# Mutations in a nanobody directed at a Lactobacillaceae acylphosphatase

Target acylphosphatase: MRTVALTVFGRVQGVGFRYATKIAADQCDVNGIVRNLLNGAVYIEASGASAKIAKFIGKIKQSPTPYGKVTRIDLVDLQPKHYTDFRITN

Starting nanobody: QVQLQESGGGLVQAGGSLRLSCAASERLSDDYAVGWFRQAPGREREFLAQIGWSDNILYYAESVKDRTTISRDNAKNTVYLEMNNLNADDTGIYFCAALEPGYSPYPEDYKYWGQGTQVTVSS

This is the structural model for those sequences.
Amino acid sequence: MRTVALTVFGRVQGVGFRYATKIAADQCDVNGIVRNLLNGAVYIEASGASAKIAKFIGKIKQSPTPYGKVTRIDLVDLQPKHYTDFRITN
Amino acid sequence: QVQLQESGGGLVQAGGSLRLSCAASERLSDDYAVGWFRQAPGREREFLAQIGWSDNILYYAESVKDRTTISRDNAKNTVYLEMNNLNADDTGIYFCAALEPGYSPYPEDYKYWGQGTQVTVSS
Repeated sequence: MRTVALTVFGRVQGVGFRYATKIAADQCDVNGIVRNLLNGAVYIEASGASAKIAKFIGKIKQSPTPYGKVTRIDLVDLQPKHYTDFRITN
Repeated sequence: QVQLQESGGGLVQAGGSLRLSCAASERLSDDYAVGWFRQAPGREREFLAQIGWSDNILYYAESVKDRTTISRDNAKNTVYLEMNNLNADDTGIYFCAALEPGYSPYPEDYKYWGQGTQVTVSS
């Protein structure tokens, strides 16, 4: 069980990115949260097996919606967190 | 036969900064990532940061993320590590390494390693 934080920069707010991120998370069987930040980035926490996390990161870096564009991701390991689903929190 | 060469080590005053370079002997494929590790005497290699060769995913160890920047210059086949606000615990041998594919903080996942460069922080 691994938990990561992603801060995703680019054209990622107002383009359905958070909803598409939830769909991608469900497809990869990872749990966690996604929310917008005041600086225009999208913040994601994802928890799951290492291989599933890697697959999920791959979907995010290519933008899970055709209306978004990812220009940078900052990735950090967190202490493991228990999540039972994947939710949009704002 | 990819070869990695670190440079930029040496003696640094406490509170100062380091800027290390990792030059690759040839262009790595787009699936590669380059990471930085360090090893203090008597300790295991510690992951610091990783950057993808062709993407902008910047992966940092939580313990150093606030004072560390990783970057690359593809034209020079070079990856850079900057770390600020150094202290004595930052003393050690700094290694760059290449991994294909993925994102990993574990040294055993990296295929190519540089020889290392010594950084010594004086107090």

The site lies along a target strand running from Val70 to Asp77, with Arg2 on another strand and Ile57 and Lys61 on a helix. Residues are numbered sequentially along each chain, not by an antibody scheme. All structures and effects on binding described here are computed, not measured.

In the starting design, nanobody Asn56, Leu58 and Tyr60 pair their backbones with target Ile73 and Leu75, as strands do in a β-sheet. The nanobody's Asp55, Ile57 and Tyr59 in CDR2 and Tyr103 in CDR3 add side-chain contacts, while framework Glu62 and Lys65 rest against target Val76. Each mutant is made from, and compared with, the best design so far, called the current lead.

1. Mutating proline 105 to serine in CDR3 is expected to enhance affinity. The proline only grazes target Arg2 and Asp77, and the serine grazes Asp77 alone, so direct contacts do not explain the gain. Removing the proline ring may let the loop settle more comfortably. This mutant becomes the current lead.

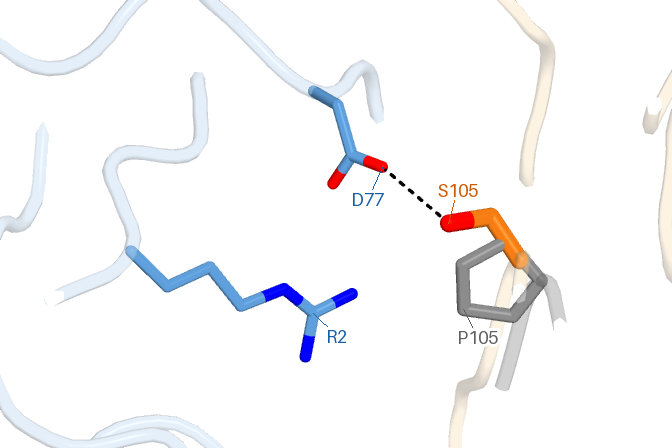
Proline 105 to serine near target Arg2 and Asp77, with the old side chain in gray, the new one in orange and target residues in blue. In every panel, a dashed line is a polar contact in that particular model; the text goes by what most predictions agree on, which may be fewer bonds.

2. Three CDR2 mutations, isoleucine 57 to methionine, leucine 58 to methionine and tyrosine 59 to histidine, are together expected to reduce affinity sharply. In the current lead, Ile57 packs against target Lys61, Ile73 and Leu75, Leu58 lies against target Arg72, and Tyr59 hydrogen-bonds to target Arg2 and Asp77. The mutant cannot be placed reliably on the target. Flexible methionines and a shorter ring may fit this surface poorly, but their effects cannot be separated.

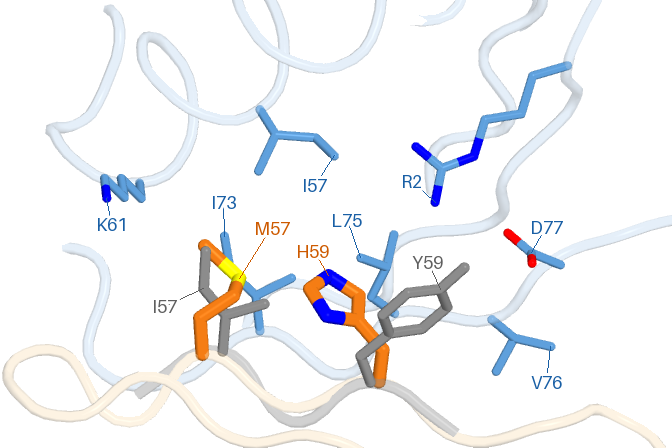
Tyrosine 59 to histidine and isoleucine 57 to methionine, overlaid on the earlier pose, near target Arg2, Lys61, Ile73, Leu75 and Asp77.

3. With aspartate 55 to serine in CDR2, a large reduction in affinity is expected. The aspartate forms a salt bridge with target Lys61, which a short, neutral serine cannot do. The mutant has no dependable binding orientation, suggesting that this charge pair helps anchor the loop.

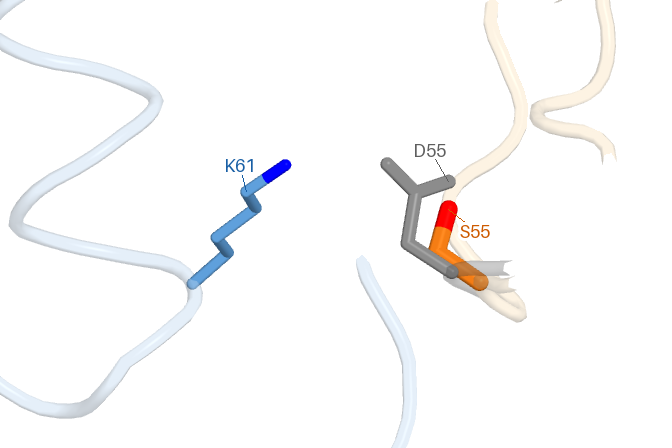
Aspartate 55 to serine, overlaid on the earlier pose, beside target Lys61.

4. Changing asparagine 56 to isoleucine in CDR2 is expected to enhance affinity greatly. The asparagine hydrogen-bonds to the backbone of target Thr71 and touches Arg72. The isoleucine instead packs against target Lys61, Val70 and Thr71, keeping the backbone pairing with Ile73. Nonpolar contact with the valine and the lysine's hydrocarbon stem probably outweighs the lost hydrogen bond. The gain comes even though nanobody Tyr59 loses its bond to target Arg2 and nanobody Tyr103 leaves target Ile57. The mutation is carried forward.

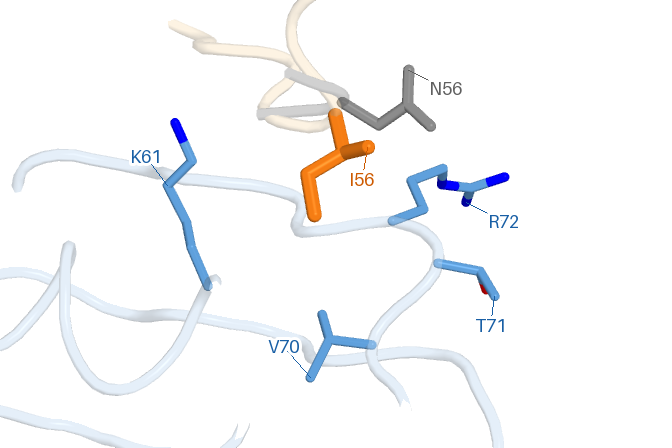
Asparagine 56 to isoleucine among target Lys61, Val70, Thr71 and Arg72.

5. Isoleucine 56 to histidine is expected to reduce affinity markedly. The histidine keeps the backbone pairing with target Ile73 and the contact with Thr71, but no longer packs against Lys61 or Val70. A flat, polar ring appears to fill this space less well than a branched hydrocarbon.

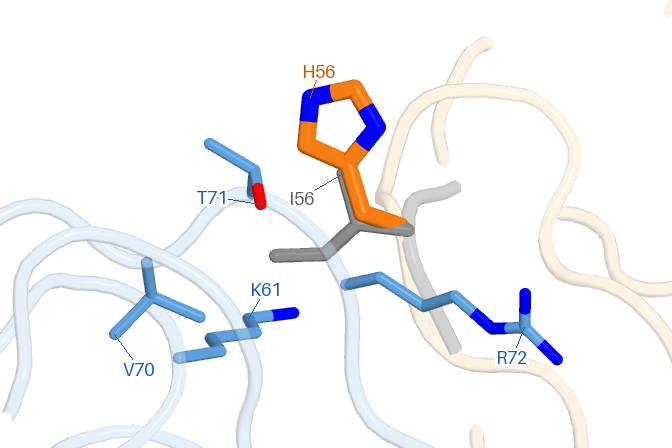
Isoleucine 56 to histidine with target Lys61, Val70, Thr71 and Arg72.

6. The combination of aspartate 55 to asparagine, tyrosine 103 to arginine and serine 105 to glycine is expected to reduce affinity steeply. No trustworthy complex emerges. In the current lead, the two CDR3 residues only brush target Lys61 and Asp77, respectively, whereas Asp55 makes the salt bridge. Losing that charge is a plausible cause, as in mutant 3, although the other mutations may contribute.

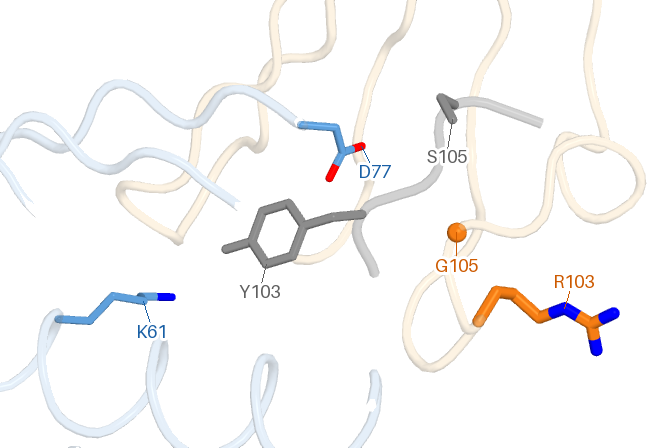
Tyrosine 103 to arginine and serine 105 to glycine, overlaid on the earlier pose, near target Lys61 and Asp77.

7. For aspartate 55 to arginine, isoleucine 56 to valine and serine 105 to threonine, the expected result is much lower affinity. The arginine puts a positive charge where the salt bridge to target Lys61 requires a negative one, and the valine offers less surface to Val70 and Thr71. Position 105 is peripheral. The mutant's placement is uncertain, so repulsion is only an inference, and valine cannot be judged on its own.

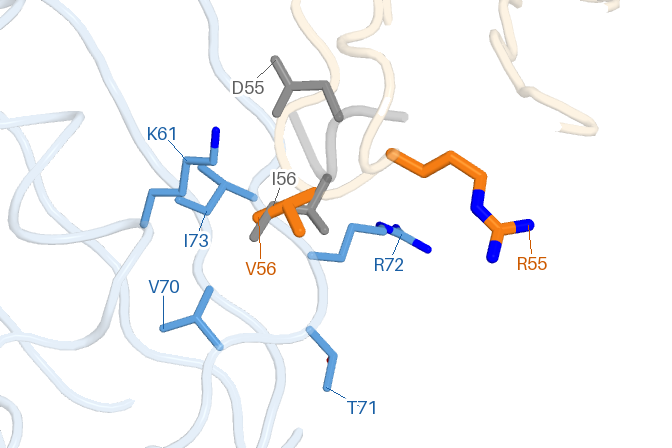
Isoleucine 56 to valine and aspartate 55 to arginine near target Lys61, Val70 and Thr71.

8. In CDR3, leucine 99 to glycine, glutamate 100 to glycine and tyrosine 106 to asparagine are jointly expected to enhance affinity. None of these positions contacts the target consistently, before or after. However, nanobody Tyr103 gains a backbone hydrogen bond to target Arg2. Smaller, more flexible residues may let the loop reach this arrangement, though no single mutation can be credited. All three enter the current lead.

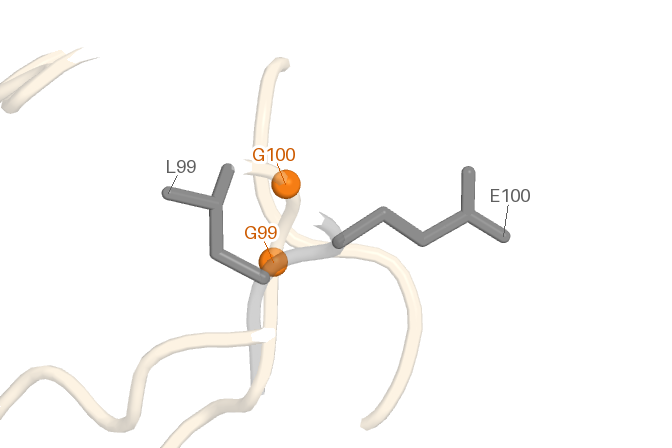
Leucine 99 to glycine and glutamate 100 to glycine, with no target residue close enough to draw.

9. A substantial drop in affinity is expected from isoleucine 56 to glutamine. Like histidine, glutamine retains the contacts with target Thr71 and Ile73 but loses Lys61 and Val70. Nanobody Tyr59 regains its bond to target Arg2, and nanobody Tyr103 returns to target Ile57. These recovered contacts appear to be worth less than the isoleucine's packing.

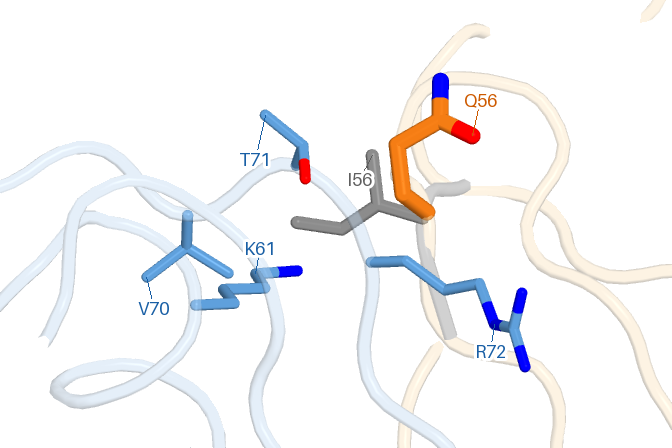
Isoleucine 56 to glutamine alongside target Lys61, Val70, Thr71 and Arg72.

10. Aspartate 55 to leucine is expected to reduce affinity severely. The salt bridge to target Lys61 disappears, and the leucine finds no lasting contact in its place. Neighboring Ile56 also loses target Val70. The nonpolar character that suits position 56 thus does not help at 55, where the charge may also hold the neighbor in place.

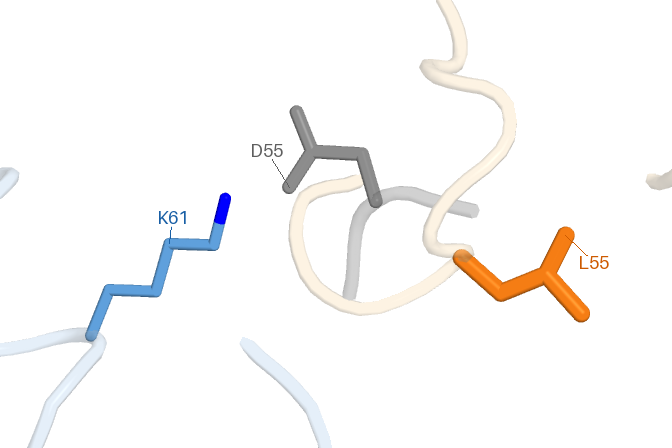
Aspartate 55 to leucine next to target Lys61.

11. When isoleucine 56 to lysine, leucine 58 to tryptophan and tyrosine 59 to leucine are combined, affinity is expected to fall greatly. Lys56 keeps the isoleucine's packing partners and adds hydrogen bonds to the backbone of target Lys61 and Val70, while Trp58 preserves the leucine's contacts. Leu59 packs against target Leu75 and Val76 but loses the tyrosine's packing and hydrogen bond with Asp77. Elsewhere, nanobody Ser105 bonds to target Asp77 and Tyr103 touches target Ile57. These plentiful contacts do not account for the decline. Crowding a positive charge against target Lys61 or removing the tyrosine could be responsible.

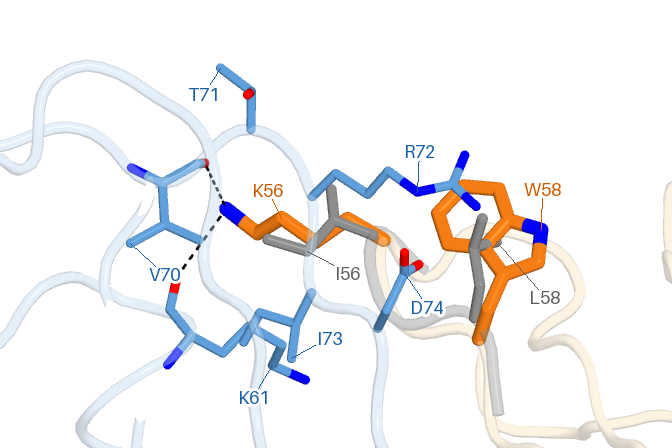
Isoleucine 56 to lysine and leucine 58 to tryptophan near target Lys61 and Val70 through Asp74.

12. Shortening leucine 58 to valine in CDR2 is expected to reduce affinity. The backbone pairing with target Ile73 and Leu75 survives, but packing against Arg72 does not. Valine is probably too short to lie along the arginine's side chain.

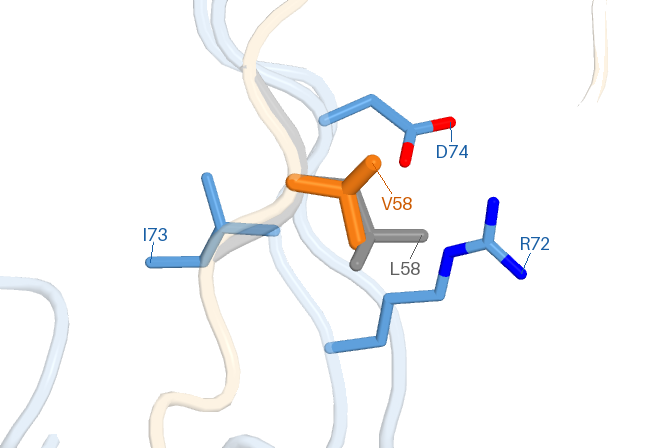
Leucine 58 to valine opposite target Arg72, Ile73 and Asp74.

13. Lower affinity is expected for tyrosine 103 to isoleucine in CDR3. Both residues pack against target Leu75, but the backbone hydrogen bond to Arg2 is lost. Because that bond involves the main chain, the aromatic ring may act indirectly by positioning the loop.

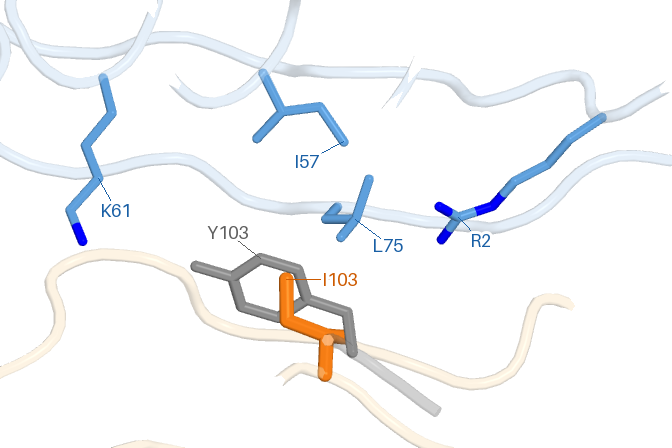
Tyrosine 103 to isoleucine with target Arg2, Ile57, Lys61 and Leu75.

14. Replacing the nanobody's isoleucine 57 with phenylalanine is expected to reduce affinity drastically. The isoleucine sits between helix and strand, against target Lys61, Ile73 and Leu75. The mutant yields no credible bound arrangement. The space may require isoleucine's compact, branched shape, which would also fit the result with methionine in mutant 2.

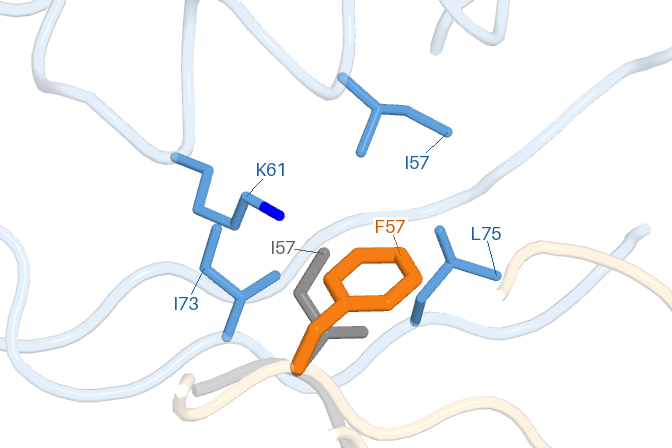
Nanobody isoleucine 57 to phenylalanine among target Ile57, Lys61, Ile73 and Leu75.

15. Taken together, isoleucine 56 to asparagine, leucine 58 to threonine and glycine 99 to valine are expected to reduce affinity considerably. The mutant's position on the target is unresolved. Asparagine reverses the gain of mutant 4, and threonine, like valine in mutant 12, is probably too short for target Arg72. Gly99 makes no regular target contact, and the effect of replacing it is unknown.

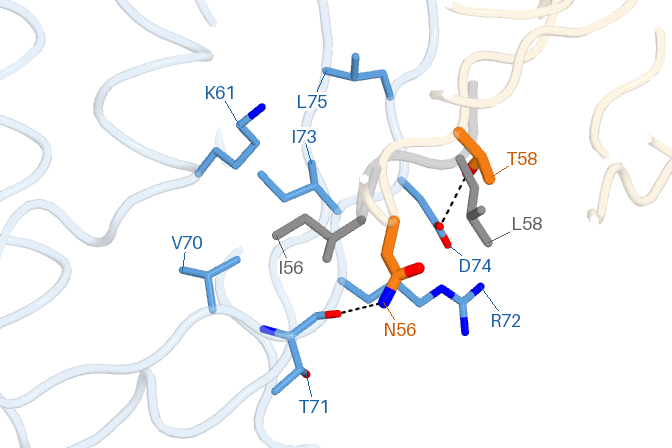
Isoleucine 56 to asparagine and leucine 58 to threonine near target Lys61 and Val70 through Leu75.

16. Glycine 102 to leucine in CDR3 is expected to leave affinity essentially unchanged. The glycine just skims target Arg2, and the leucine makes no persistent contact, so the added bulk appears to go unused. The current lead is retained.

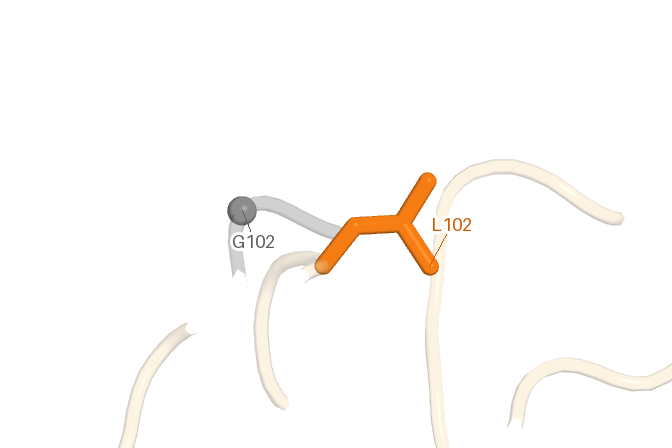
Glycine 102 to leucine, with no target residue within drawing range.

The best design overall is mutant 8, which carries Ile56, Gly99, Gly100, Ser105 and Asn106. Its interface is modelled with confidence, and its predicted affinity is far higher than that of the starting nanobody.

Final nanobody: QVQLQESGGGLVQAGGSLRLSCAASERLSDDYAVGWFRQAPGREREFLAQIGWSDIILYYAESVKDRTTISRDNAKNTVYLEMNNLNADDTGIYFCAAGGPGYSSNPEDYKYWGQGTQVTVSS

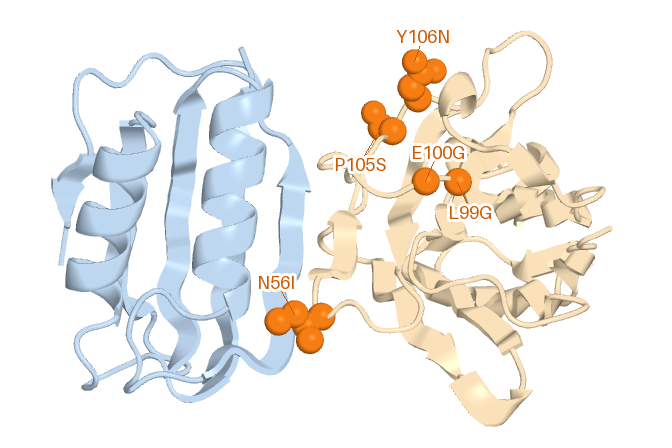
The final complex, with the target in pale blue, the nanobody in pale orange and side chains that differ from the start as orange spheres.

For this target, the predictions favor a binder that pairs its backbone with Ile73 and Leu75 and supports that pairing with closely fitted side chains. In the nanobody, this means a negative charge at 55 for target Lys61, isoleucine at 56 against Lys61, Val70 and Thr71, and isoleucine at 57 between helix and strand. Position 58 needs leucine's reach to target Arg72. Tyrosine is preferred at 103, near target Leu75 and Arg2, and Tyr59 is retained for target Asp77, although it is never varied alone. Smaller or more flexible residues at the edge of CDR3 can help indirectly. The predictions argue against removing or reversing the charge at 55, polar residues at 56, a bulky ring at 57 and a shorter side chain at 58. Extra hydrogen bonds alone are no assurance of higher predicted affinity.